Side-chain edits in a nanobody designed against a metallo-beta-lactamase domain protein

The target is a metallo-beta-lactamase domain-containing protein from Myxococcales. Its site combines largely hydrophobic helical surfaces with loops and several basic side chains. The binder is a nanobody (VHH), and numbering is sequential along each chain. All structures and binding outcomes here are computer predictions, with nothing measured.

Target sequence: MSGAKVKAPRKGFSEWTVVGEPSLDRVGHRLWLIKGYVPGMQLGRWMAVARREDGSLVIHNPVALPEAEMSCIDEWGPVGVIVVPNRFHRLDAAPFHQRYPKAKVVCPAGARAKVEEVVPVDLVYGELEADAVVSLRHVAGLDDSEGVMTVHDEDGTTLVLNDLLFNMEHGKGLAGLVFRVLGSTGGPRVTRLFKMLALKDKTALREALRSLADTEDLVRVVPGHGRIIDEDPAGTLRAVAERL

Starting binder: QVQLQESGGGLVAAGGSLRLSCAASGNTDGIVIMGWYRQAPGKERELVASIFFSGIAIYADSVKGRFTISRDNAKNTVYLAMASLKPEDTAVYYCAAGDADDYERILALVDPYAYWGQGTQVTVSS

This is the structural model for those sequences.
Amino acid sequence: MSGAKVKAPRKGFSEWTVVGEPSLDRVGHRLWLIKGYVPGMQLGRWMAVARREDGSLVIHNPVALPEAEMSCIDEWGPVGVIVVPNRFHRLDAAPFHQRYPKAKVVCPAGARAKVEEVVPVDLVYGELEADAVVSLRHVAGLDDSEGVMTVHDEDGTTLVLNDLLFNMEHGKGLAGLVFRVLGSTGGPRVTRLFKMLALKDKTALREALRSLADTEDLVRVVPGHGRIIDEDPAGTLRAVAERL
Amino acid sequence: QVQLQESGGGLVAAGGSLRLSCAASGNTDGIVIMGWYRQAPGKERELVASIFFSGIAIYADSVKGRFTISRDNAKNTVYLAMASLKPEDTAVYYCAAGDADDYERILALVDPYAYWGQGTQVTVSS
């Protein structure tokens, strides 16, 4: 199972399953990013681990790691919150709930029914009390299907998004063609597939993206898939809003 | 809980035309993509064409310009119009449908289809 091609189960994994060779990057005092992989694909995914002011951890979009790396997370602080950031990204939710049974499971309100197919949900976005470091809120225009985790750190503020934002380059072959037709590659964007599945009010989403671009001290945006946006993140979000 | 029923296969002379149909029934509300695959004897199953509920279509290079996929959302039916048929198009053609719950699989076309039809034979004689 470890390192082999693993087929994505339809309702997520029932046991701890490490896909590919995920890597951990300690990008700040309060934020670690993990690049993981989608089963059976070369498509990356991001887990974010943020440490709140009280020392507890918020795990956004869980990705199972080997025990050595999970031990690093456990030593960093107690896991208090597991965020399943939309209805699609449920792969590791159940294994993380089993590992951290005292952690609250949080998801967007519009994702609750689908996430509850695999784990109990304790709270939705907006119900989790923010502290000076971490907040979770819905992004307008999506019928509460996705949101943003905001992390304030010493180096500045990071916005952690999910499928709302891709930042992938064009690939080759049939998969690359499919991604191009779906508008999933070619730099930072809201994909055509995401628009088809989640977008309810384009004007509201455009204004929400512009508001995110106005985030004070913005240094980083984490997309659902693709490269981290750390060169002119505000300008990038404004360009995405205009092309919407 | 989705069932797919293909029709329209048969024997046709080279250069001829056929039109395949695939009707979806059951709990179809989550279906976001439908498509056609084919498998010739001794070969792997390969994509022919797919169409999203939005109307966006994807074709394999080998059939571009000759085949057209279309969708009638009211009937939950997808069609494959095949023209200028060649003996190399001889295969069993399978209808497939993908659910929105398989979003990541759809993104990469890695096992994107939860539902498959029984297949319909297309034979193109020289």

Step 1 makes S54D+I56L+A108G. In the binder's CDR2, S54 rests on target M196 and I56 on target R192, while A108 in CDR3 lies against target M41. With these edits, predicted affinity rises over the starting design, and all three are kept. D54 retains M196 and forms a salt bridge with R192, L56 extends to target V181, and G108 only grazes the target. Binder I58 loses target V178. The new charge pair is a plausible cause, but no edit is tested alone.

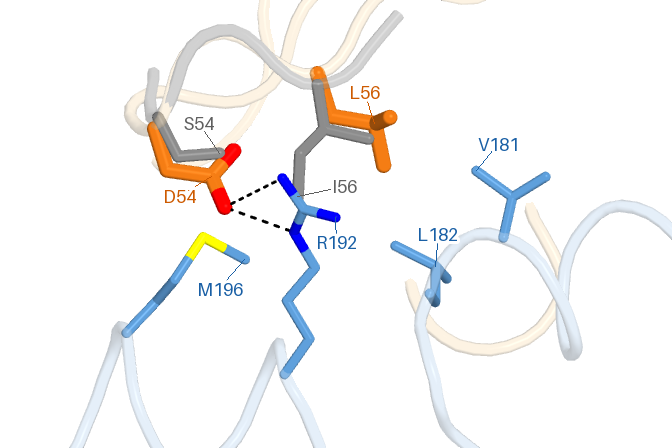
I56L and S54D with target V181, L182, R192 and M196; in close-ups, old side chains are gray, new ones orange and target residues blue. In every panel, a dashed line is a polar contact in that particular model; the text follows the consensus of the predictions, so the two can differ.

Step 2 makes D101R in CDR3, where the aspartate forms a salt bridge with target K114 and sits near target E117. The complex is likely far looser than with the best design so far, and the edit is dropped. No reliable pose emerges. Arginine might have paired with E117, but it would also face K114 with a like charge, which presumably matters more.

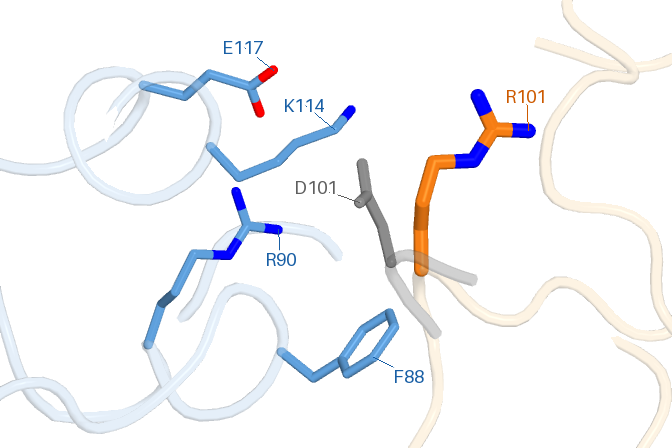
D101R with target F88, R90, K114 and E117.

Step 3 makes E104Y in CDR3. The glutamate lies against target V38 and H89 and hydrogen bonds to H89. The predicted outcome is a gain over the best design so far, and Y104 is carried forward. Tyrosine preserves those interactions and adds target L43 and L91, although binder R105 stops packing on target A8. A ring probably suits this mostly nonpolar patch better than a carboxylate.

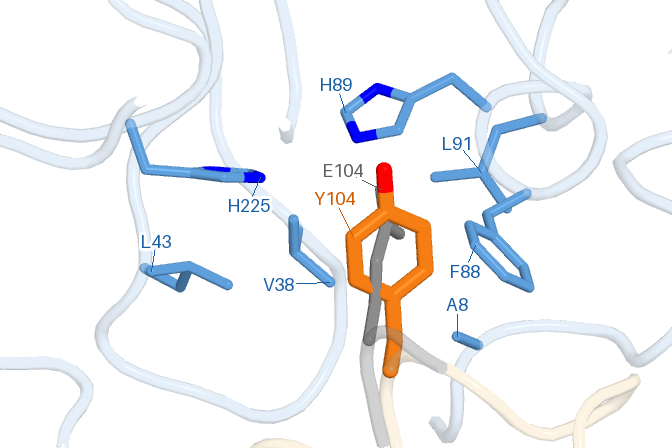
E104Y with target A8, V38, L43, F88, H89, L91 and H225.

Step 4 makes L109F at a CDR3 position that touches target V178. Predicted affinity holds about steady, so leucine stays. Phenylalanine meets the same valine and finds no new partner, suggesting that either hydrophobic side chain serves.

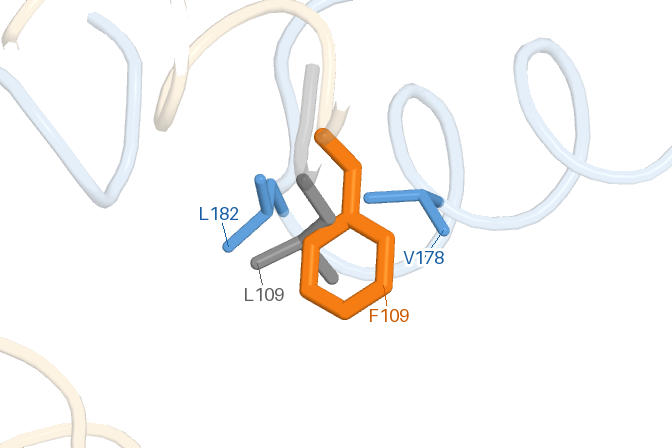
L109F with target V178 and L182.

Step 5 makes F53E+Y103F+I106M. F53 in CDR2 rests on target M196. In CDR3, Y103 sits among target F88, D163, L193 and L197 and hydrogen bonds to D163, while I106 touches target L193. The complex is likely looser than with the best design so far, and the edits are discarded. E53 only brushes M196, and M106 keeps L193. F103 adds target F166 and F194 but has no hydroxyl for D163. That missing bond may be the cost, though the other edits could contribute.

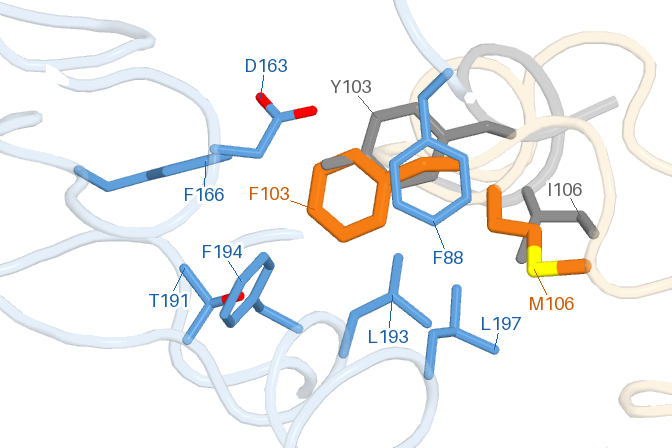
Y103F and I106M with target F88, D163, F166, T191, L193, F194 and L197.

Step 6 makes F53K, again replacing the ring that rests on target M196. Against the best design so far, the computed result is a gain, and K53 is retained. Lysine makes only slight contact with M196 and forms no salt bridge, while binder A100 now reaches target L197. These contacts do not clearly explain the improvement.

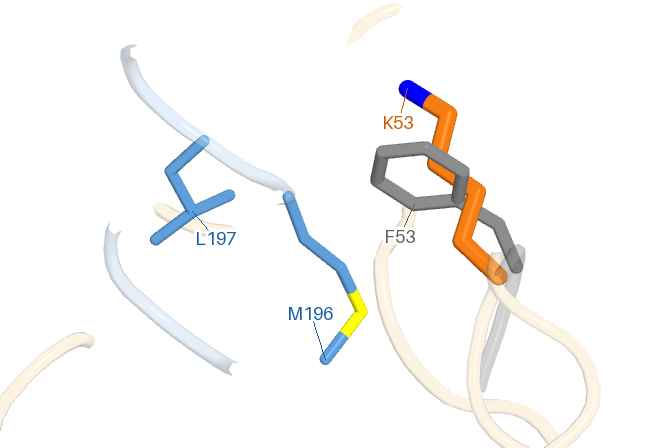
F53K with target M196 and L197.

Step 7 makes Y104L+R105N+L107K in CDR3. Y104 contacts target V38, H89 and L91, R105 hydrogen bonds to the backbone of target A8, and L107 nestles among target L43, F166, F179 and L193. Predicted affinity falls sharply, and the set is rejected. The variant cannot be placed with confidence. Burying lysine in the hydrophobic pocket of L107 is a likely problem, but its effect cannot be separated from the others.

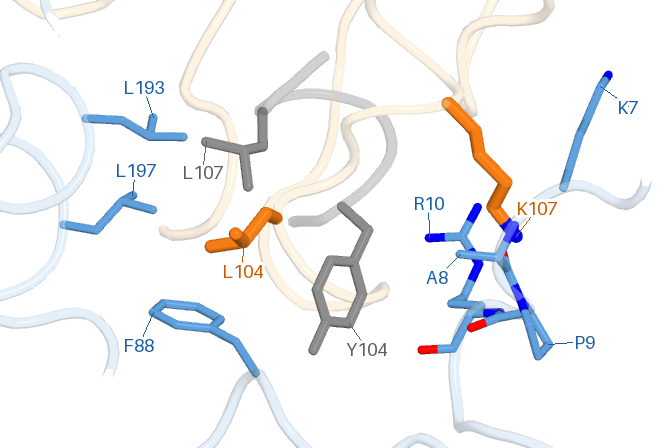
Y104L and L107K, overlaid on the earlier design's pose, with target K7, A8, P9, R10, F88, L193 and L197.

Step 8 makes V32I+K53F+L56P+Y104L. V32 in CDR1 touches target L197, K53 grazes target M196, L56 lies on target V181 and R192, and Y104 occupies the patch around target H89. The complex is likely much looser than with the best design so far, and none of the edits is kept. I32 adds M196, and F53 only skims it. P56 gives up V181, and L104 loses target V38 and the hydrogen bond to H89. Binder F52, A100 and I106 also shed contacts. Poorer packing in both CDR2 and CDR3 may be responsible, along with undoing the favorable F53K.

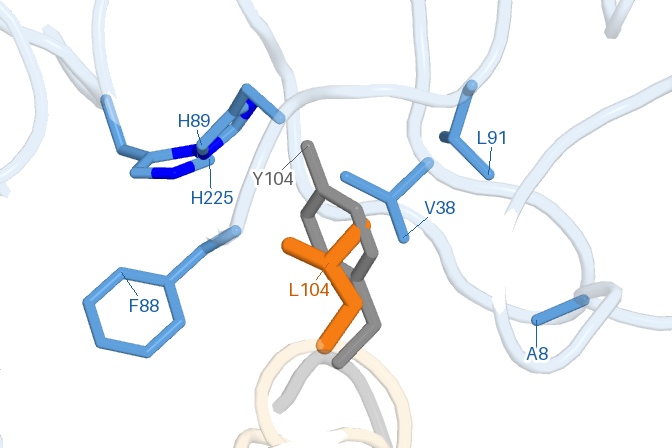
Y104L with target A8, V38, F88, H89, L91 and H225.

Step 9 makes F52R+L56G+Y103Q+Y104V. F52 in CDR2 covers target L182 and M196, and L56 covers target V181 and R192. The two tyrosines hydrogen bond to target D163 and H89, respectively, amid nonpolar neighbors. The predicted outcome is a large loss relative to the best design so far, which stands. No dependable pose is found. Removing three rings and a leucine probably strips away too much packing, with no single edit identifiable as the cause.

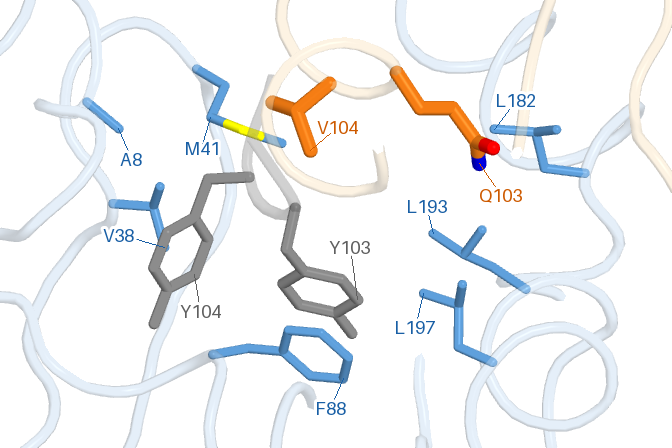
Y104V and Y103Q, overlaid on the earlier design's pose, with target A8, V38, M41, F88, L182, L193 and L197.

Step 10 makes D101N, changing the aspartate paired with target K114. Predicted affinity falls, and D101 remains. Asparagine still touches K114, but the salt bridge is gone. Since the two side chains are similar in size, the negative charge appears to be what counts, consistent with the larger loss for D101R.

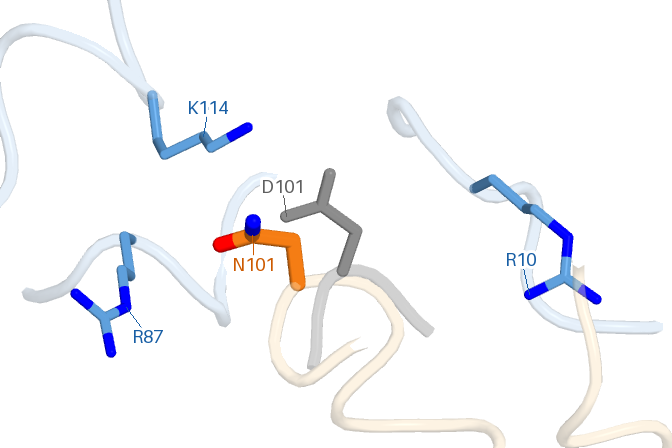
D101N with target R10, R87 and K114.

Step 11 makes Y103W, replacing the tyrosine that lies among target F88, L193 and L197 and bonds to target D163. The complex is likely looser than with the best design so far, so tyrosine stays. Tryptophan has the same neighbors but no hydrogen bond to D163. Binder Y104 gains target H225, while binder L107 loses L193 and binder D111 loses its salt bridge to target K7. The bulkier ring may nudge the loop out of position.

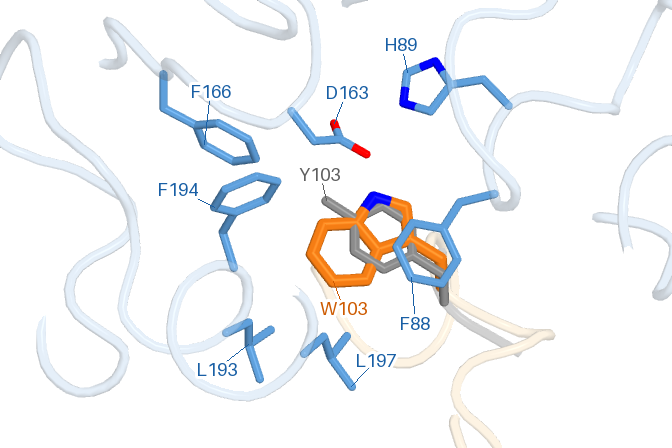
Y103W with target F88, H89, D163, F166, L193, F194 and L197.

Step 12 tries L109F again, now with K53 present and the leucine still against target V178. Compared with the best design so far, the predicted outcome is a wash, and the edit is not adopted. V178 remains the only partner, so the extra bulk seems to add little.

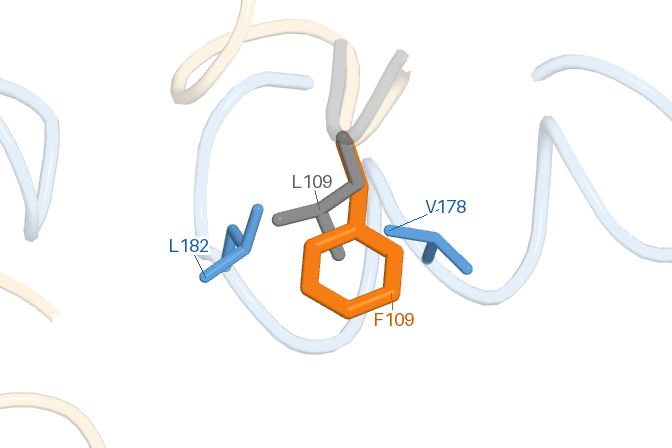
L109F with target V178 and L182.

Step 13 makes D111S in CDR3, where the aspartate forms a salt bridge with target K7. Modelled affinity drops, and D111 is kept. Serine makes no lasting contact, and binder D102 no longer packs on target R10. The lost charge pair probably helps hold the loop against this basic stretch.

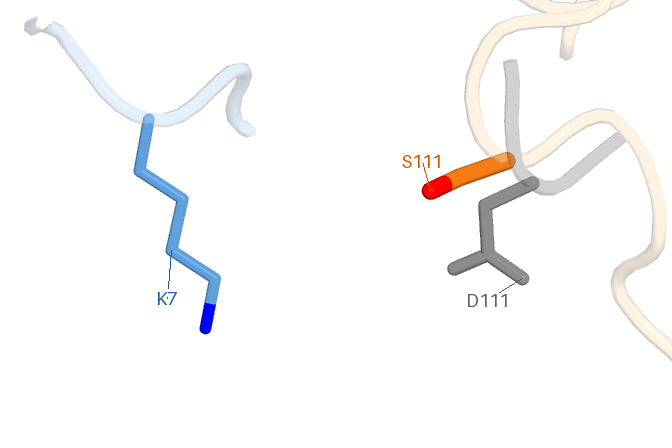
D111S with target K7.

Step 14 makes Y103L, exchanging the tyrosine that packs on target F88, L193 and L197 and bonds to target D163. The complex is likely far looser than with the best design so far, and the edit is rejected. No trustworthy pose results. Leucine lacks both ring and hydroxyl and fares worse than tryptophan, suggesting that aromatic packing matters as well as the hydrogen bond.

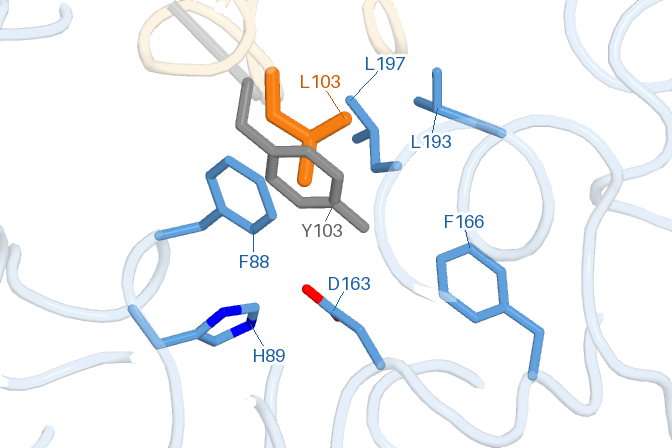
Y103L with target F88, H89, D163, F166, L193 and L197.

Step 15 makes A57T+Y104F+L109F+Y113F. Neither A57 in CDR2 nor Y113 in CDR3 has a steady target contact. Y104 touches target V38, H89 and L91 and hydrogen bonds to H89, and L109 touches target V178. The predicted outcome is a gain over the best design so far, and all four edits are kept. T57 and F113 still have no steady partner, and F109 stays on V178. F104 gives up the hydrogen bond but adds target A8 and F88. Elsewhere, binder D101 gains a salt bridge with target R87, binder K53 and V110 settle on target M196 and M41, respectively, and binder A100 leaves target L197. Broader packing by F104 could explain the gain, but this edit is not isolated.

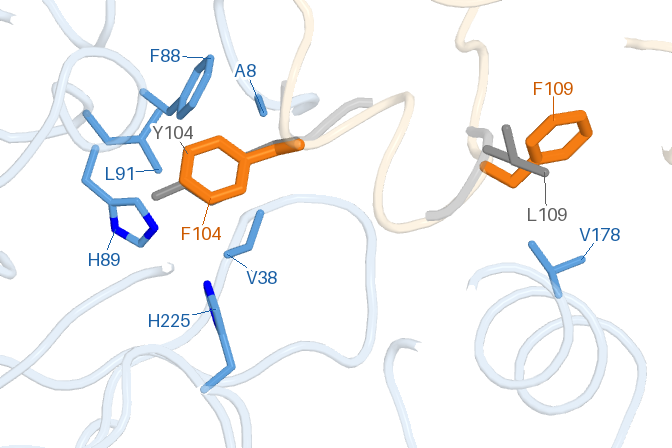
Y104F and L109F with target A8, V38, F88, H89, L91, V178 and H225.

The best design overall comes from step 15 and carries F53K+S54D+I56L+A57T+E104F+A108G+L109F+Y113F relative to the start. It is predicted to bind far better than the starting nanobody, with a confidently modelled interface.

Final binder: QVQLQESGGGLVAAGGSLRLSCAASGNTDGIVIMGWYRQAPGKERELVASIFKDGLTIYADSVKGRFTISRDNAKNTVYLAMASLKPEDTAVYYCAAGDADDYFRILGFVDPFAYWGQGTQVTVSS

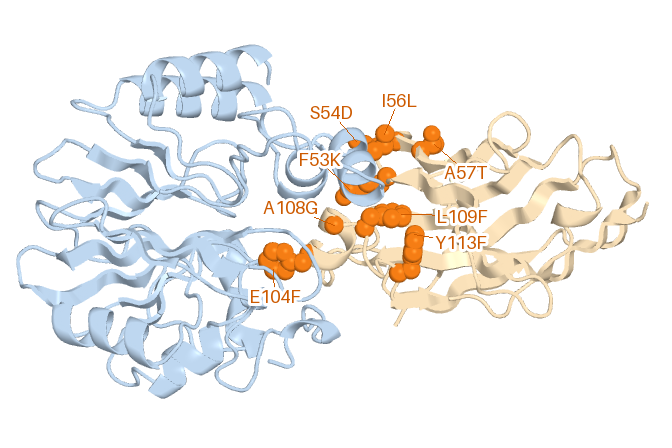
The final complex, with the target pale blue, the binder pale orange and side chains that differ from the start as orange spheres.

For this target, the predictions favor a CDR3 with a hydrophobic center and acidic flanks. Binder position 103 is best served by tyrosine, which packs among target F88, L193 and L197 and bonds to D163. Position 104 suits an aromatic ring against target V38, H89 and L91, and its hydroxyl appears dispensable. Position 109 accepts leucine or phenylalanine. Aspartates at 101 and 111 pair with target K114 and K7, and binder D102, never edited, pairs with target R10.

The favored designs also keep binder L107 in its nonpolar pocket, F52 and L56 on the helical surface around target V181 and L182, and D54 beside target R192, although these were changed only in combination. Lysine is preferred to phenylalanine at 53, for unclear reasons. The predictions argue against removing the negative charge at 101 or 111 and against replacing Y103. More tentatively, they disfavor small aliphatic residues at 104 and charged residues at 52 or 107.